# Designing a minibinder for a YhcH/YjgK/YiaL family protein

An exposed β-strand poses a double chemical problem: a binder must pair with its backbone while accommodating the greasy and charged side chains around it. Here that site belongs to a YhcH/YjgK/YiaL family protein from Spirochaetia. All structures, and all effects of mutations on binding, are computed rather than measured.

Target sequence: MLFDVLDTMEWYIPLYPLMRQVIGIMDRSLPHDDEPGQYLVDGIKYEVLSYANGKDAEIQQAREDQMHIVLEGEELISLQEDKDPSVVLIATEGRFVIFKAGEYYKSSLQVGSSNVVKKVVFTLTQPQS

Starting binder: QDYDIEEIIGLREREEDGRRVADLLVLFRDGRPTAWLPADEVRDFWREYPDLPEVIREYLRRQ

In the first strand of this 63-residue binder, I9, L11 and E13 form backbone hydrogen bonds with target I90, V88 and S86, respectively. Each round mutates the reference, the best design so far, and is compared with it.

## Round 1: I9K

What does lysine do at position 9 of the first strand? Predicted binding is reduced. Besides pairing through its backbone, binder I9 rests against target F3 and R95. The mutant cannot be placed reliably, but a positive charge plausibly suits neither that ring nor that arginine.

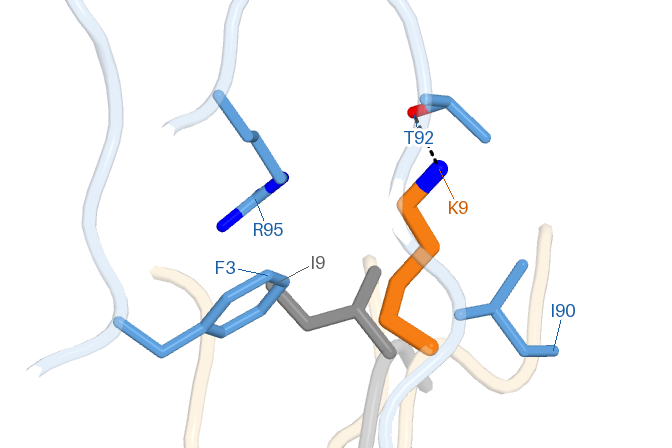
I9K with target F3, I90, T92 and R95, showing the old side chain in gray, the new in orange and target residues in blue. Throughout, dashed lines are the polar contacts of just the one model drawn; the text follows the consensus of the predictions, so the two can differ.

## Round 2: E7M

How does methionine fare in place of this first-strand glutamate? It brings a predicted loss. Binder E7 forms a salt bridge with target R95, which neutral methionine cannot make. That may be the cause, though the mutant's placement is uncertain.

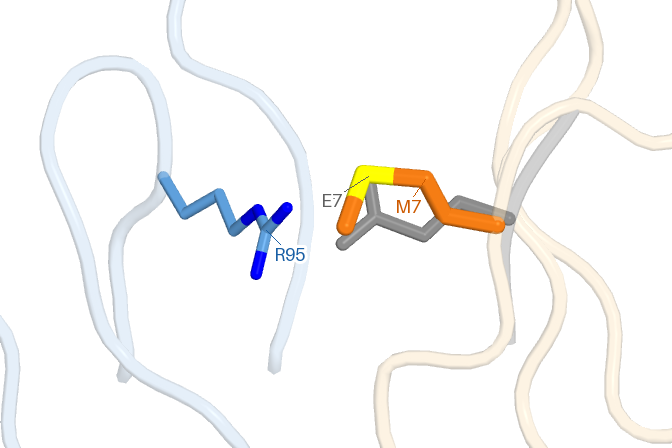
E7M with target R95.

## Round 3: R12F

What if the first strand's R12 becomes aromatic? Predicted binding is essentially unchanged, so the reference stays. Arginine touches target V87, while phenylalanine also reaches target S86. Binder W36 loses its own contact with V87, perhaps offsetting the addition.

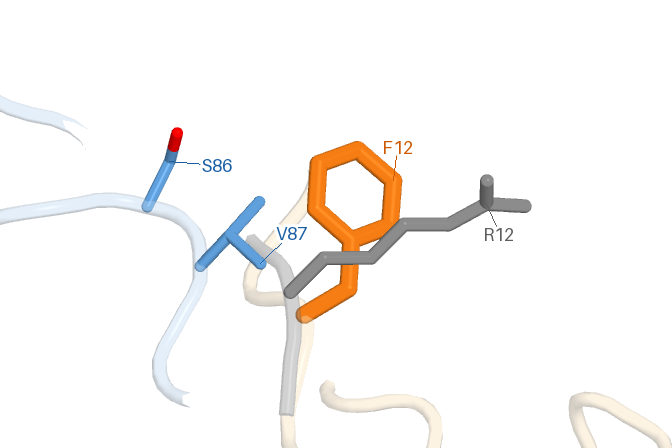
R12F with target S86 and V87.

## Round 4: R12H

And histidine at the same position? Again predicted binding holds about level, and R12 stays. Histidine touches target S86 and V87 at no cost to binder W36, suggesting that this extra contact is worth little anyway.

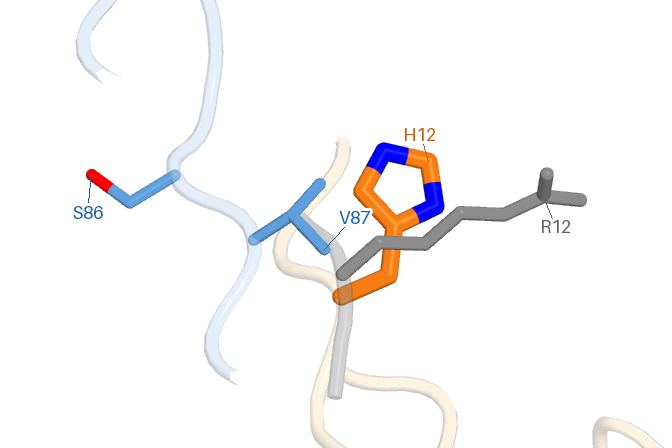
R12H with target S86 and V87.

## Round 5: P53L

What follows when a loop proline becomes leucine? There is no clear predicted gain or loss, and proline is retained. Binder P53 lies against target I90, whereas leucine finds no lasting partner.

The binder shifts, bringing its L52, V55 and I56 against target I90, V111 and V88, respectively. These contacts may compensate for binder E13 losing its hydrogen bond to target S86 and binder V55 leaving target L76.

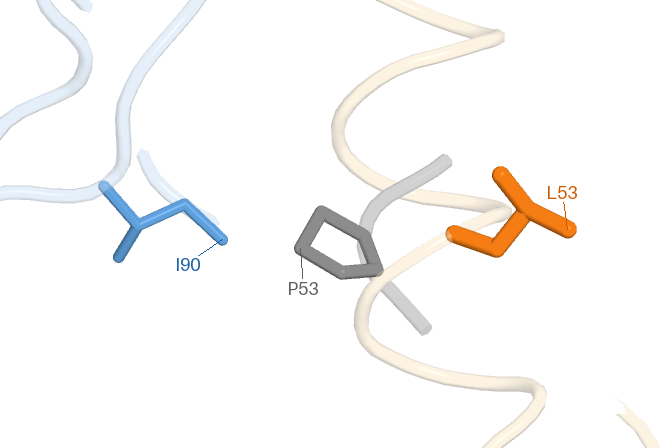
P53L with target I90.

## Round 6: T34E

What does a negative charge do at loop position 34? It is predicted to stabilize the complex, and T34E enters the reference. Threonine hydrogen-bonds to target D4; glutamate instead forms a salt bridge with target R95, which parts from binder E7 and I9.

Binder P53 and I56 also gain contacts with target L76 and V88, while binder W36 leaves target V87. The benefit may come from a better-placed charge pair, the repacking, or both.

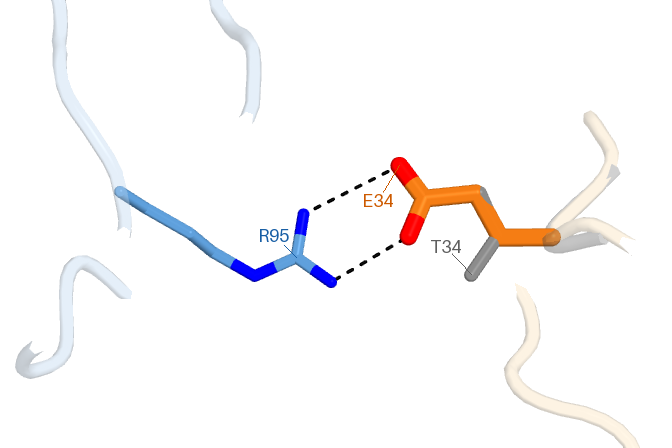
T34E with target R95, the old binder overlaid on the new pose.

## Round 7: L11Y

How does tyrosine compare with leucine in the first strand? Predicted binding is improved, and L11Y is carried forward. The backbone bond to target V88 persists, and tyrosine now nestles against that valine, plausibly reinforcing the pairing. Binder W36 regains target V87, and binder Y59 meets target P85.

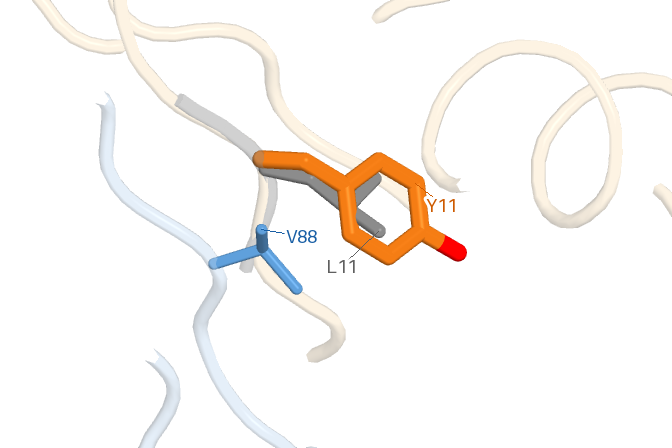
L11Y with target V88.

## Round 8: Y59F

What happens when Y59, in the second helix, loses its hydroxyl? The predicted loss is large. Tyrosine leans on target P85, and the mutant yields no dependable arrangement. With target D84 nearby, this position may need a polar tip, although the contacts do not establish that.

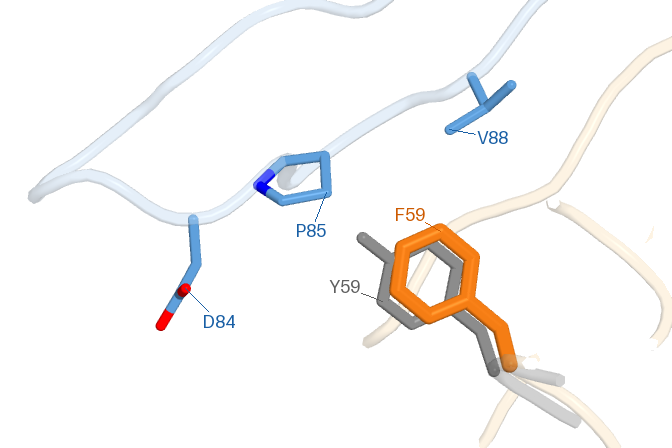
Y59F with target D84, P85 and V88.

## Round 9: L27A

What comes of shortening L27 in the second strand? Predicted binding is sharply reduced. Leucine only grazes target R95, and the mutant's position is unresolved, so contacts do not explain the drop. L27 may instead support the binder's own fold.

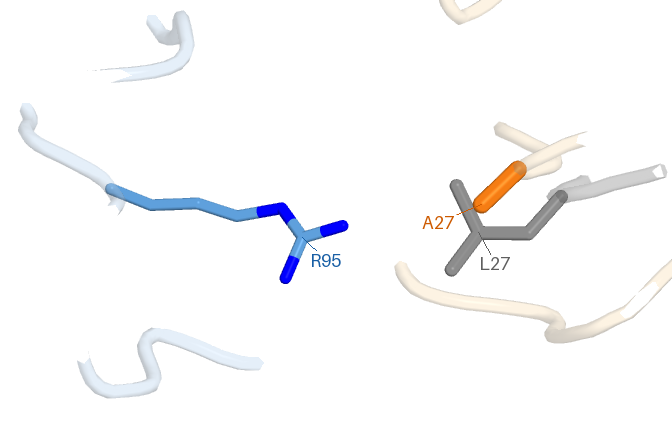
L27A with target R95.

## Round 10: I8W

How does the first strand respond to tryptophan at position 8? The mutation is predicted to destabilize the complex. Both side chains merely brush target I90, but the binder moves: its P53 leaves that isoleucine, and its R62 loses a salt bridge to target D84. The bulk seems to disturb the fit without adding useful packing.

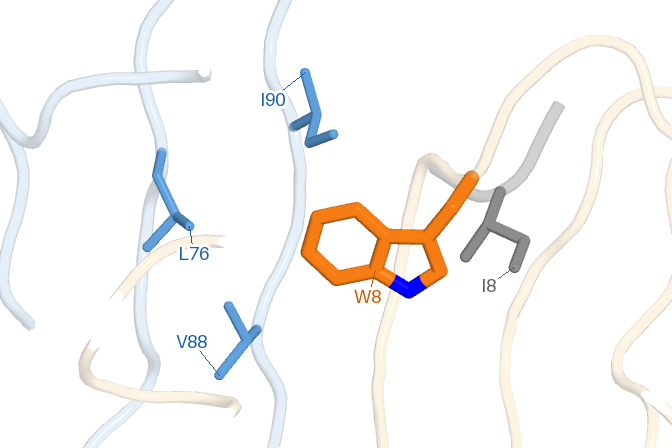
I8W with target L76, V88 and I90.

## Round 11: Y59Q

What about glutamine at helix position 59? It gives a predicted gain and joins the reference. Like tyrosine, it touches target P85, although binder W36 loses target V87. The ring is evidently dispensable. Tyrosine and glutamine share a polar end that phenylalanine lacks, which may matter here, but the contacts leave glutamine's advantage over tyrosine unexplained.

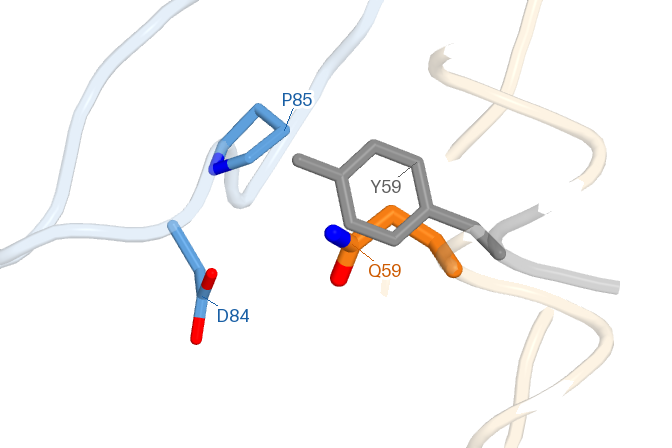
Y59Q with target D84 and P85.

## Round 12: I56M

What does methionine do in place of the second helix's I56? It is predicted to destabilize the complex severely. Isoleucine touches target V88; methionine also reaches target L76 and I90, and the binder shifts.

Binder W36 and L52 gain contacts, but its Y11 stops packing against target V88, its E13 loses the backbone bond to target S86, and its P53 leaves target L76. Binder E34 also approaches the like-charged target D4. These costs probably outweigh the added packing.

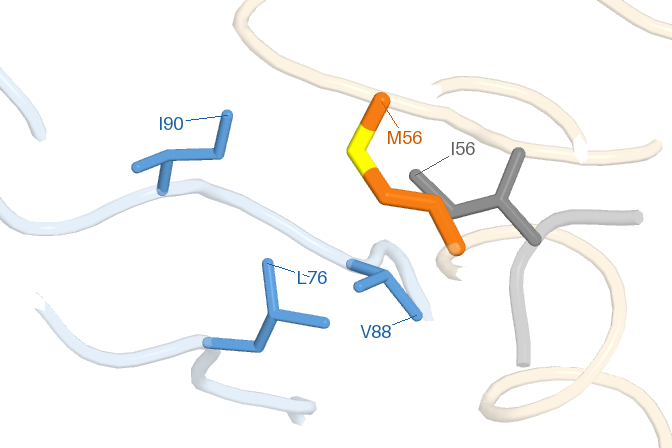
I56M with target L76, V88 and I90.

## Round 13: E13K

What does reversing the charge at first-strand position 13 do? Predicted binding improves, and the reference takes on E13K. Lysine keeps the backbone bond to target S86 and also packs against that serine. A positive charge may better suit the nearby target E81, though no salt bridge appears.

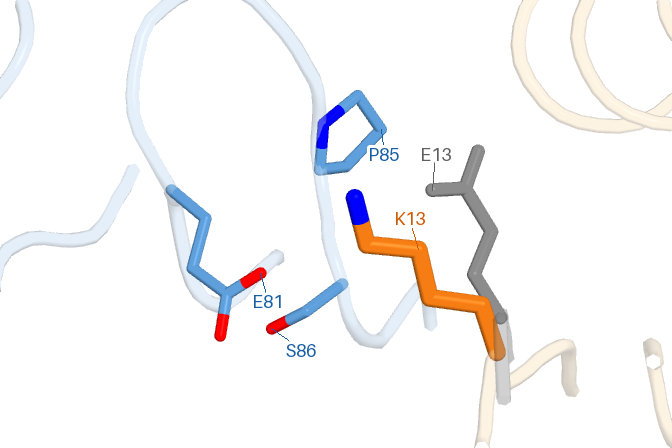
E13K with target E81, P85 and S86.

## Round 14: E48A

What if E48 in the first helix becomes alanine? Predicted binding stays about the same, and the mutation is not kept. Neither residue consistently reaches the target, which probably explains the indifference.

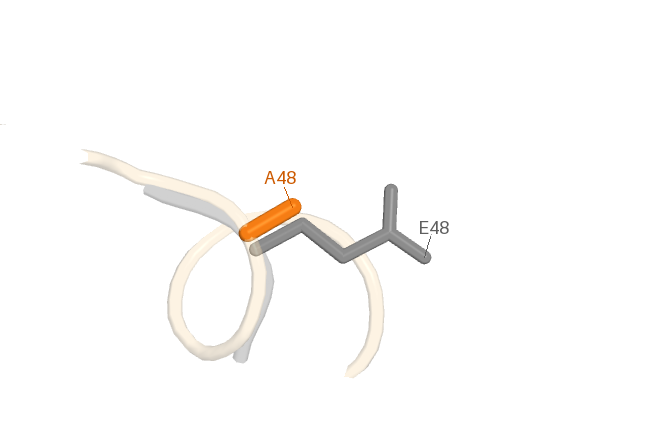
E48A, with no target residue near enough to draw.

## Round 15: I56M

How does this helix methionine fare with K13 present? Predicted binding is roughly unchanged, and I56 remains. Either side chain rests on target V88. Only E13K separates this design from that of round 12, so lysine may steady the strand pairing against the shift seen there.

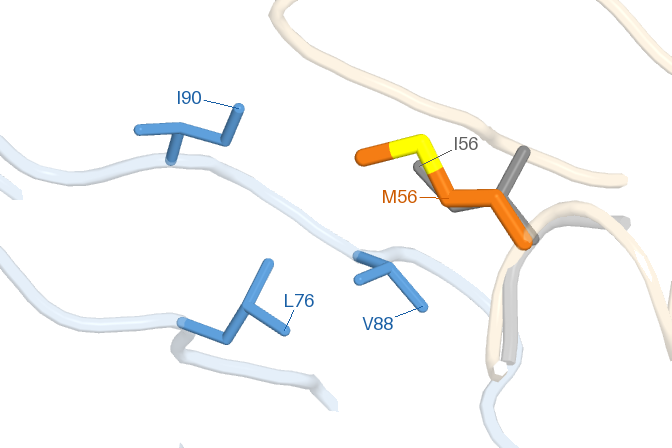
I56M with target L76, V88 and I90.

## Round 16: P53L

What does leucine at loop position 53 do in the present reference? This time it brings a large predicted loss. Proline now sits against target L76, and leucine again has no steady partner. The binder shifts, losing K13's packing with target S86, Q59's contact with target P85 and R62's salt bridge with target D84. Unlike in round 5, no new contacts appear, which may explain the difference.

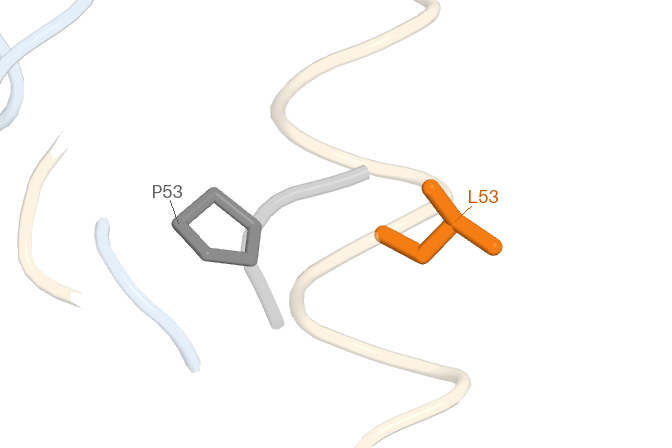
P53L, the old binder overlaid on the new pose, with no target residue near enough to draw.

## Round 17: G10A

What does adding a methyl group to this first-strand glycine do? Predicted binding is about level, so glycine stays. G10 skims target V88 and L89. Alanine packs against L89 while binder W36 loses it, apparently an even trade.

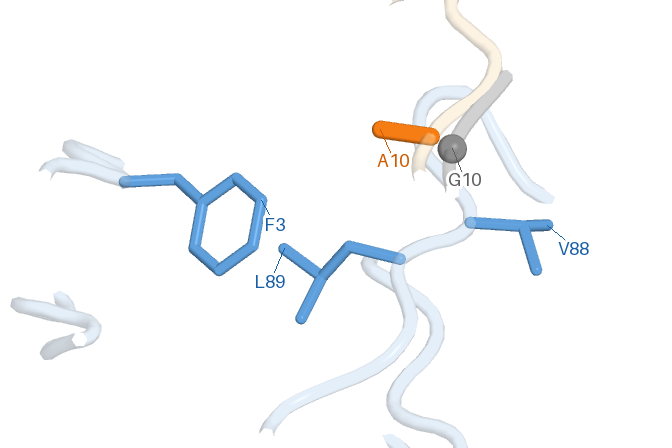
G10A with target F3, V88 and L89.

## The final design

The best design comes from round 13 and carries L11Y, E13K, T34E and Y59Q. Its predicted binding is greatly improved over the start, and its interface is modelled with confidence.

Final binder: QDYDIEEIIGYRKREEDGRRVADLLVLFRDGRPEAWLPADEVRDFWREYPDLPEVIREQLRRQ

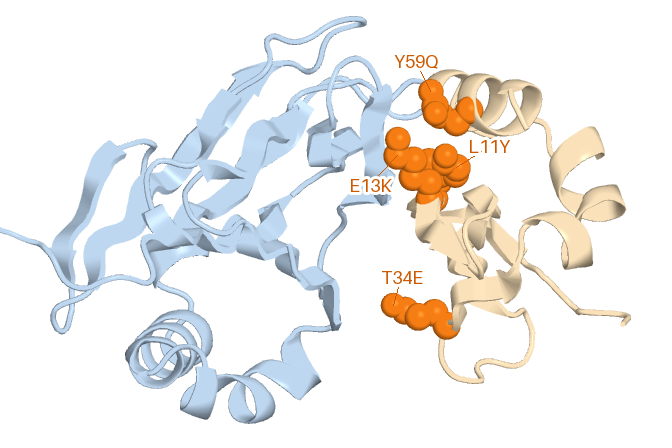
The final complex, with the target pale blue, the binder pale orange and side chains that differ from the start as orange spheres.

## What this target wants

The predictions favor a strand whose positions 9, 11 and 13 pair with the backbone of target I90, V88 and S86. They prefer nonpolar isoleucine at 9, aromatic tyrosine at 11 and positive lysine at 13.

Around that strand, they favor hydrophobic packing: binder L25 on target F3, binder W36 on target L89, binder P53 on target L76, and binder V55 and I56 on target V88. Polar residues complete the interface, with binder E34 and R62 forming salt bridges to target R95 and D84, and binder Q59 against target P85.

The predictions argue against lysine at 9, tryptophan's bulk at 8, a shortened side chain at 27, a wholly nonpolar ring at 59, and removing the acid that pairs with target R95. They also favor keeping rigid P53 and branched I56, since the replacements tried are neutral in one background and very costly in another.